The target is the dihydrolipoamide acetyltransferase component of the pyruvate dehydrogenase complex from Nostocales, or possibly a single domain of it. The site was a mostly helical surface with a hydrophobic patch among charged and polar residues, and the binder was a nanobody (VHH).

Target sequence: MSRPFKIEIAESEEELKKRLQTANLGNQKEKLIMLWWIKSGQVKEQQEIGKRLAKDTSTVTRWLQKYRTGGLHELLEMKKALLCKTQNS

Starting nanobody sequence: QVQLVESGGGLVQAGGSLRLSCAASGSISNIITEGWYRQAPGKQRELVATISSSGSTLYADSVKGRFTISRDNAKNTVYLQMNSLKPEDTAVYYCRHSIFRDDDYYEYWGQGTQVTVSS

Predicted starting complex, target first:
Amino acid sequence: MSRPFKIEIAESEEELKKRLQTANLGNQKEKLIMLWWIKSGQVKEQQEIGKRLAKDTSTVTRWLQKYRTGGLHELLEMKKALLCKTQNS
Amino acid sequence: QVQLVESGGGLVQAGGSLRLSCAASGSISNIITEGWYRQAPGKQRELVATISSSGSTLYADSVKGRFTISRDNAKNTVYLQMNSLKPEDTAVYYCRHSIFRDDDYYEYWGQGTQVTVSS
């Protein structure tokens, strides 16, 4: 372990697992499983998260920074595409 | 349980191309990452390319610009397009999947397919 990190995860393991089961967007799944690994103690280094998710460590760092700043709302970018736009002409 | 079936390997001349396929069957919901690794004789297995559930990709430096990983979600199949092949690309190529299922994280590997690049 060359760089342990500290972060408080406000959500419970059960809440994170529930969100994982229902997440349909791949980016949200990756972010949620990252938090679950940290909360459950399975991972203690950002490098290991990057290895598991096939992401550069800098991406993981940026995700954790978003979570620290604005919780799940900021991390998940609570912005969904309006998928059901229809044009009545 | 997940089963991975690789295909597309073979013998090819330097400068040629091959396309590897990895078809997944079984309980494959909640895929986290999919990818290709390779192992040459006497060497350690190394990452070649991965694609995440969001579609972002990561490549080994030695294959950037030559190899392309892609996914067909309807067929549960991941592809590796290998162009401009070199003799140093000769290896057994392994497909790998990781998934979150039943409250746990699992990794699955294929049996491997041989790629041989002659000069």

Both chains are numbered sequentially, without an antibody numbering scheme. All structures and outcomes below were computed from a structural model, and none was confirmed by measurement.

In the starting nanobody, CDR3 placed F100 against target K17, L20, I33 and W36, Y105 against target I33 and W37, and D103 beside target K17 and Q21. I32 of CDR1 rested on target I33. In CDR2, T50 met target A54, and S53 hydrogen-bonded to the backbone of target G26. Each mutant was made from, and compared with, the best design up to that point, called the parent.

## Mutant 1: I32M and L58V

Combining I32M in CDR1 with L58V in CDR2 gave a mutant predicted to bind worse. Binder I32 had rested on target I33, while L58 only grazed target A54, K55 and D56. The mutant could not be placed reliably on the target, and the two effects could not be separated.

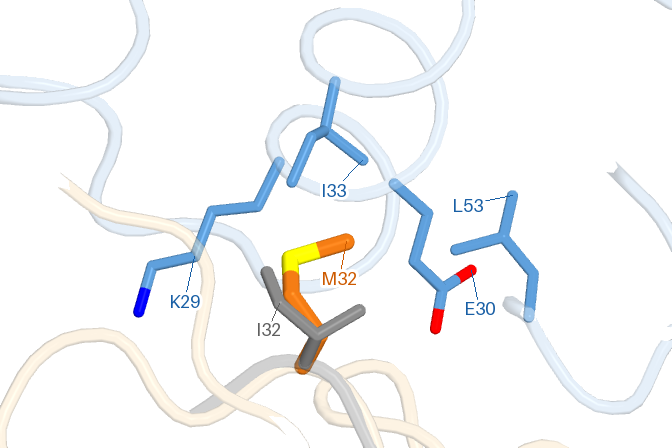
I32M laid onto the parent's pose, with the old side chain in gray, the new one in orange, and target K29, E30, I33 and L53 in blue. Here and below, any dashes link polar atoms that lie close in one sampled model; the description keeps to bonds found in a majority of the models.

## Mutant 2: D103P

D103P, in CDR3, came out about level with the parent in the prediction. Proline gave up the aspartate's salt bridge to target K17 and hydrogen bond to target Q21. Other contacts may have compensated: binder D102 took over the salt bridge, and binder N30 gained hydrogen bonds to target K29 and the backbone of target L20.

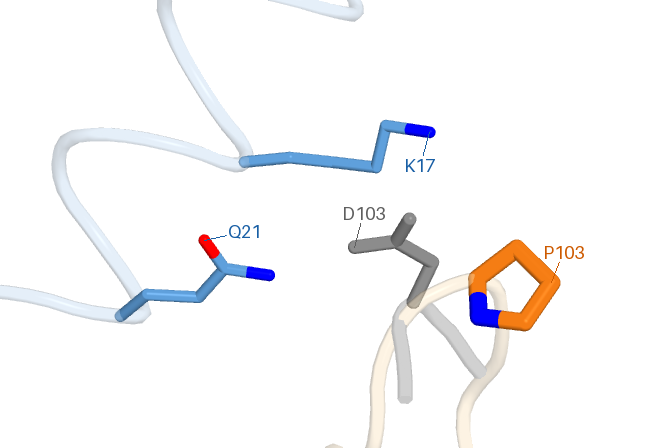
D103P with target K17 and Q21.

## Mutant 3: D103G

With D103G at the same position, the nanobody was predicted to bind better, and this mutant became the parent. Glycine also gave up the aspartate's polar contacts, and the same hydrogen bonds from binder N30 appeared. In addition, binder F100 now reached target Q21. A more flexible backbone may have let CDR3 settle in a way that proline did not allow.

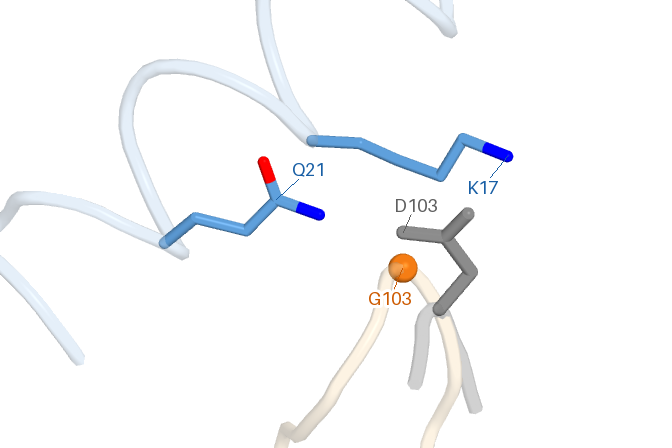
D103G beside target K17 and Q21.

## Mutant 4: F100Y

The CDR3 edit F100Y came out behind in the prediction. Phenylalanine had lain among target K17, L20, Q21, I33 and W36, whereas the tyrosine mutant had no dependable pose. The added hydroxyl may have been hard to accommodate on this largely nonpolar patch.

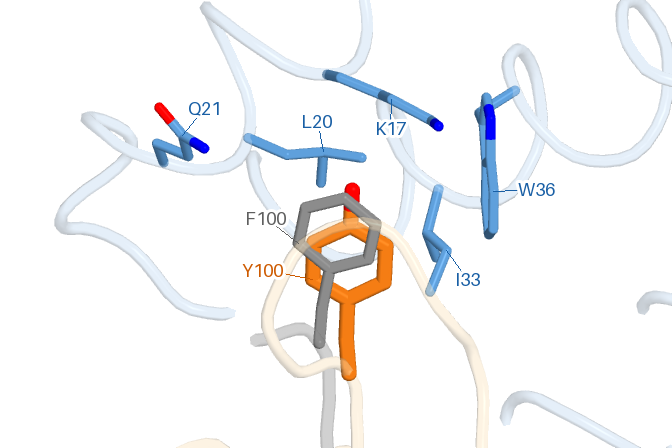
F100Y among target K17, L20, Q21, I33 and W36.

## Mutant 5: I32W

Predicted binding was far worse after I32W in CDR1. Isoleucine had fitted against target K29 and I33, and with tryptophan the nanobody's placement became uncertain. The indole ring was probably too large for the space beside this helix.

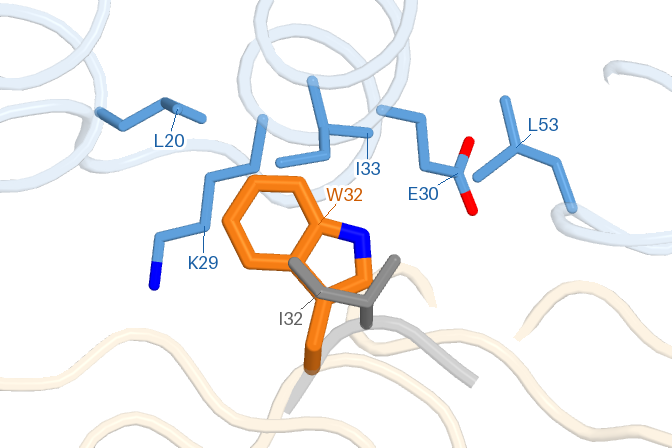
I32W with target L20, K29, E30, I33 and L53.

## Mutant 6: T50M and S53T

Two CDR2 edits, T50M and S53T, together came out ahead in the prediction and were carried forward. In the parent, both positions made only glancing contact. Binder M50 now packed against target A54, while T53 lay against target G26 and E30 and made a backbone hydrogen bond to the latter. Binder S56 also settled on target A54, although N30 lost its bond to target L20. The larger side chains plausibly closed gaps, but neither edit was tested alone.

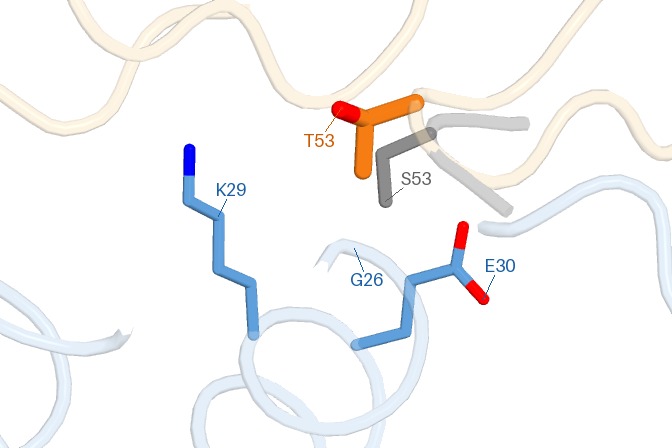
S53T with target G26, K29 and E30.

## Mutant 7: D102R

Reversing a CDR3 charge with D102R left predicted binding essentially unchanged, and the parent was retained. Aspartate and arginine both merely brushed target Q21, suggesting that this side chain contributed little. A new backbone hydrogen bond from binder G103 to target Q21 brought no evident benefit.

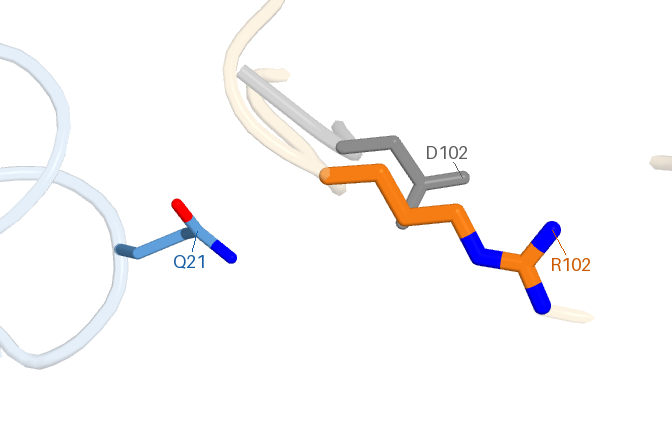
D102R near target Q21.

## Mutant 8: F100Y and D104N

Pairing F100Y with D104N in CDR3 put the mutant far behind in the prediction. Tyrosine kept the contacts with target L20, I33 and W36 but lost K17 and Q21, and binder position 104 lost its light contact with target W36. Binder S56 exchanged packing on target A54 for a hydrogen bond to its backbone. Given mutant 4, F100Y probably contributed, while the share of D104N remained uncertain.

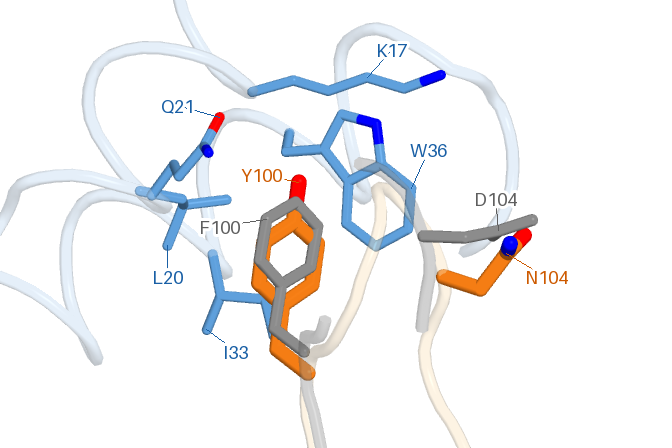
F100Y and D104N with target K17, L20, Q21, I33 and W36.

## Mutant 9: S54M

The CDR2 mutant S54M was predicted to bind far worse. Serine had sat against target G26 and N27 and hydrogen-bonded to target E30 and K55. No reliable pose emerged with methionine, which lacks a hydroxyl and was probably too long for this polar niche.

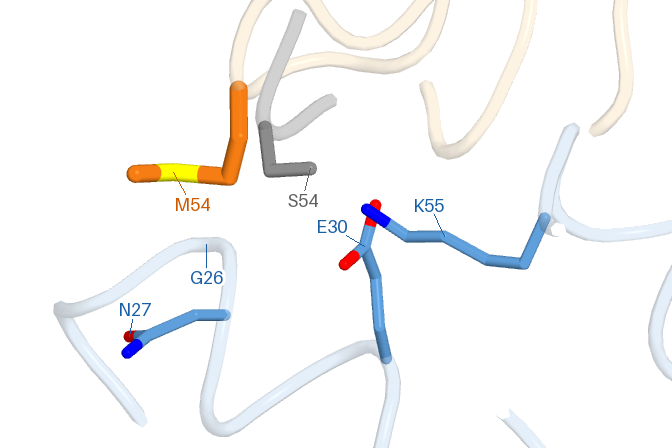
S54M with target G26, N27, E30 and K55.

## Mutant 10: M50L and R101N

M50L in CDR2, together with R101N in CDR3, fell behind the parent in the prediction. Leucine met target A54 as methionine had, and the asparagine grazed target Q21 where arginine had made no lasting contact. These small differences did not explain the loss.

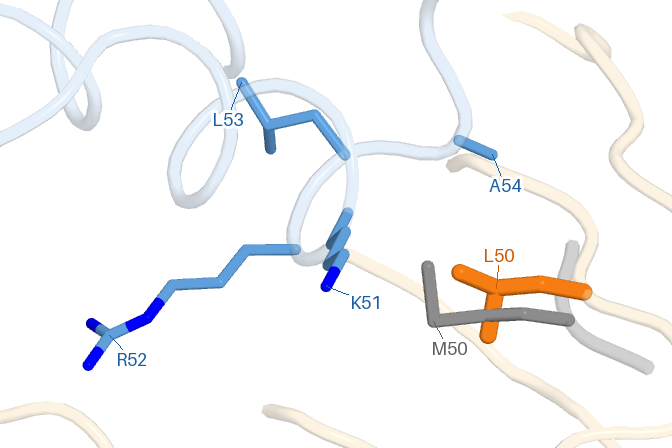
M50L with target K51, R52, L53 and A54.

## Mutant 11: T33Q

For T33Q in CDR1, the prediction was much worse binding. Threonine had only skimmed target R52 and L53, yet the mutant could not be positioned with confidence. Such light contacts did not account for the result, although the longer glutamine may have crowded its neighbours.

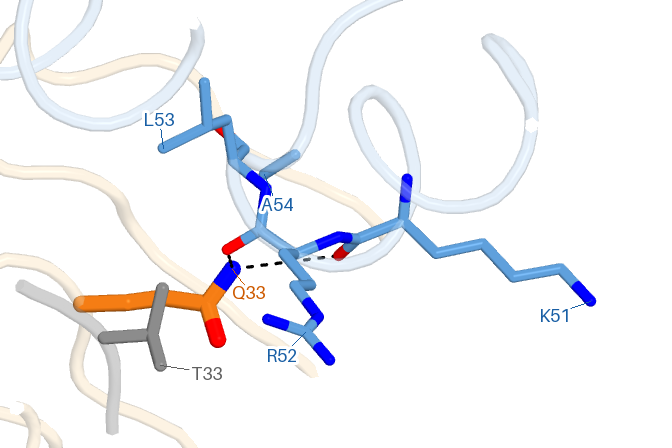
T33Q near target K51, R52, L53 and A54.

## Mutant 12: N30Q and S54L

The mutant carrying N30Q in CDR1 and S54L in CDR2 came out far behind in the prediction. Binder N30 had hydrogen-bonded to target K29, and S54 to target E30 and K55. The new pose was uncertain. Loss of the serine was a plausible cause, as in mutant 9, but N30Q may have added to it.

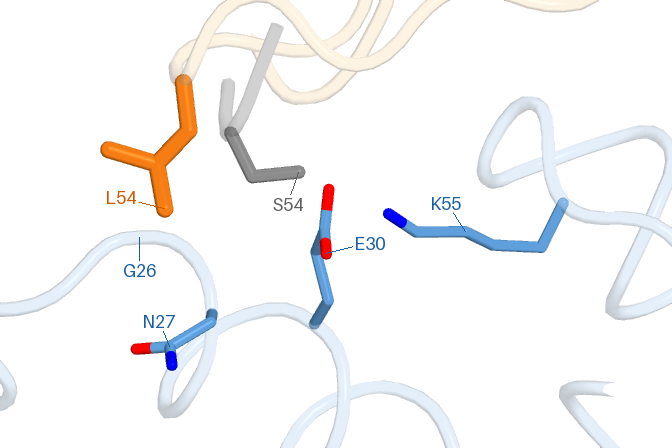
S54L with target G26, N27, E30 and K55.

## Mutant 13: S56L and F100M

S56L in CDR2 and F100M in CDR3 jointly made predicted binding far worse. The edits removed a serine that hydrogen-bonded to target K55 and the aromatic ring that covered the patch around target L20 and W36. Either loss could have mattered, and no trustworthy pose was available to distinguish them.

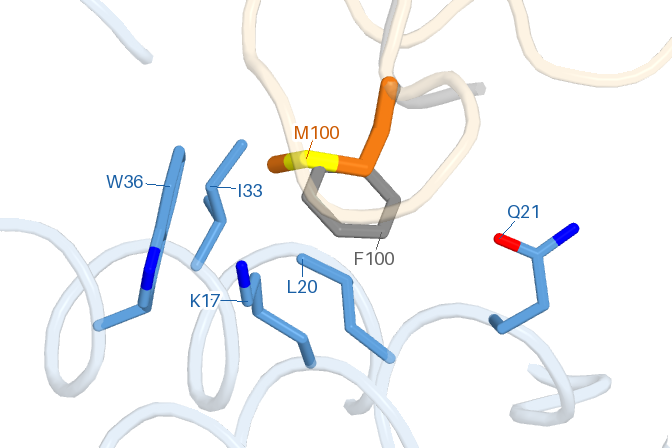
F100M laid onto the parent's pose, with target K17, L20, Q21, I33 and W36.

## Mutant 14: G103L

G103L in CDR3 came out far ahead in the prediction and became the parent. Glycine had offered only a backbone hydrogen bond to target K17. Leucine kept it, added another to target Q21, and packed against target K17, K18 and Q21. Elsewhere, binder S56 traded packing on target A54 for a bond to its backbone. Lysine and glutamine have nonpolar stretches beneath their polar tips, which probably explains why leucine suited this helix face.

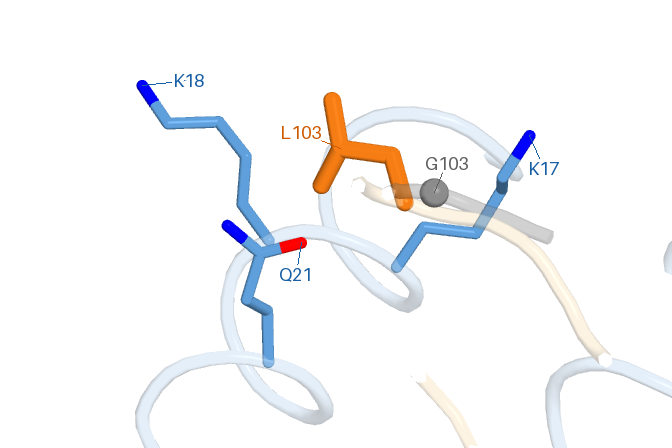
G103L with target K17, K18 and Q21.

## Mutant 15: R101Q

R101Q in CDR3 made no appreciable difference to predicted binding and was not kept. Both residues made only marginal contact with target Q21, so the positive charge appeared dispensable.

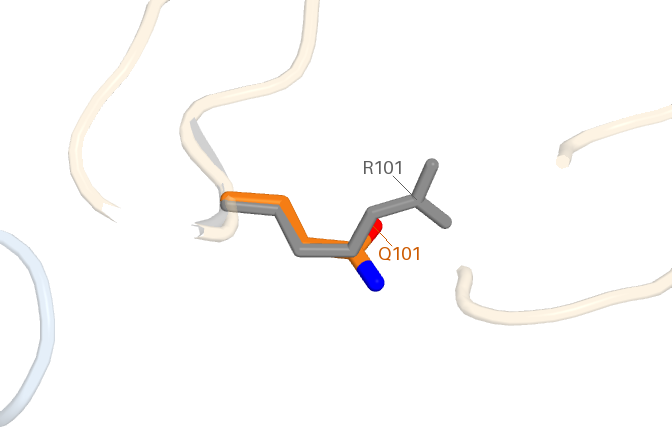
R101Q, with no target residue close enough to be drawn.

## Mutant 16: S98E

After S98E in CDR3, the nanobody was predicted to bind far worse. Neither residue touched the target consistently, so the effect was probably indirect. Binder Y105 lost its packing on target W37, and S56 reverted from hydrogen bonding to packing at target A54. The larger, charged glutamate may have disturbed the shape of CDR3.

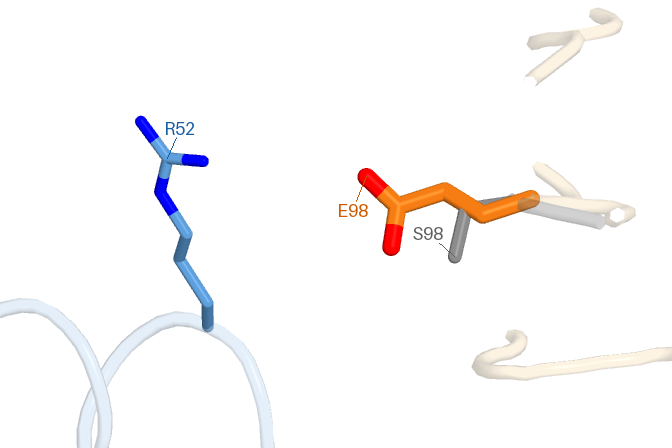
S98E with target R52.

## Mutant 17: N30L and S54T

N30L in CDR1 combined with S54T in CDR2 finished far behind in the prediction. In this parent, binder N30 scarcely reached target K29, whereas S54 still bonded to target E30 and K55. The mutant had no well-defined placement. Threonine retains a hydroxyl, so its extra methyl may have been a poor fit, but an effect of N30L could not be excluded.

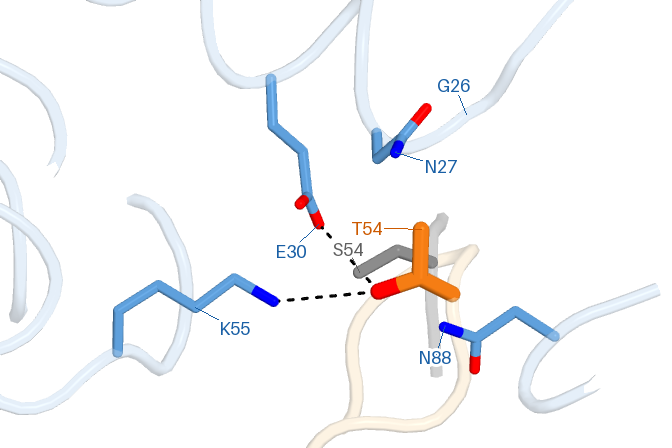
S54T with target G26, N27, E30, K55 and N88.

## Mutant 18: I32F

The CDR1 edit I32F led to far worse predicted binding. Isoleucine had packed against target K29 and I33, and phenylalanine left the pose unresolved. Together with the tryptophan and methionine mutants, this suggested that a compact, branched shape mattered beyond hydrophobicity alone.

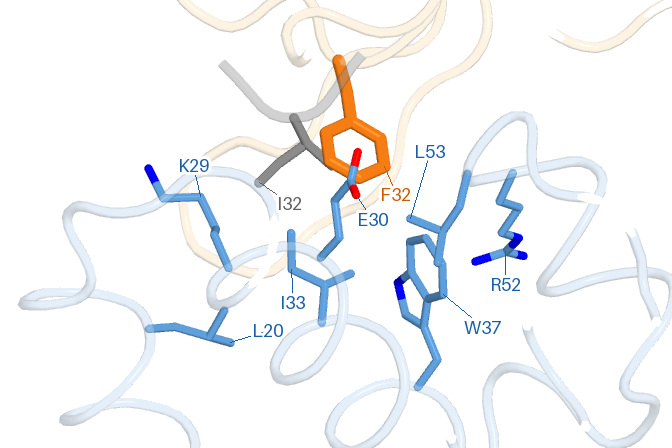
I32F with target L20, K29, E30, I33, W37, R52 and L53.

## The final design

The best design overall was mutant 14, which differed from the start by T50M, S53T and D103L, the last reached by way of glycine. It was predicted to bind far better than the starting nanobody, with moderate confidence in the modelled interface.

Final nanobody sequence: QVQLVESGGGLVQAGGSLRLSCAASGSISNIITEGWYRQAPGKQRELVAMISTSGSTLYADSVKGRFTISRDNAKNTVYLQMNSLKPEDTAVYYCRHSIFRDLDYYEYWGQGTQVTVSS

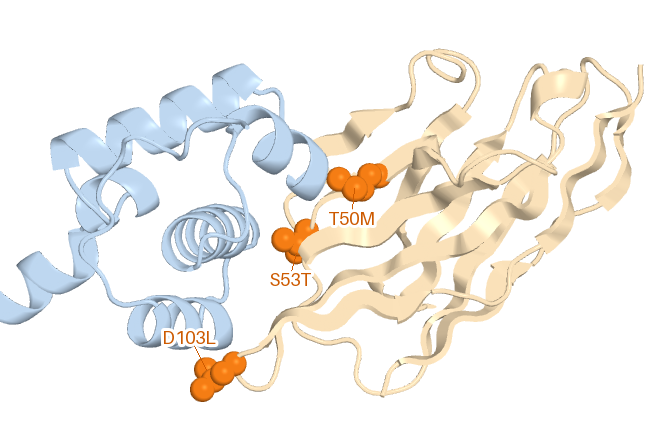
The whole final complex, with the target in pale blue, the binder in pale orange, and side chains that differ from the start as orange spheres.

## What the predictions favored

Around the target's hydrophobic patch, the predictions favored closely fitting aromatic and aliphatic side chains. Binder F100 covered target K17, L20, Q21 and W36, and Y105, which was never edited, lay on target I33, W36 and W37. Binder I32 fitted against target K29 and I33. At binder position 103, leucine lying along target K17, K18 and Q21 was preferred to a salt-bridging aspartate.

Around target E30 and K55, the favored design used small hydroxyl-bearing residues, with binder S52, T53, S54 and S56 supplying hydrogen bonds. Beside them, binder M50 packed against target R52 and A54, and binder L58 against the same alanine. M50 and T53 were supported only as a pair.

Binder positions 101 and 102 tolerated the single edits tried. The predictions argued against aromatic residues at binder position 32, replacement of F100 even by tyrosine, and bulkier residues at 54. They also disfavored glutamine at 33 and glutamate at 98, although the original small residues there made little or no contact with the target.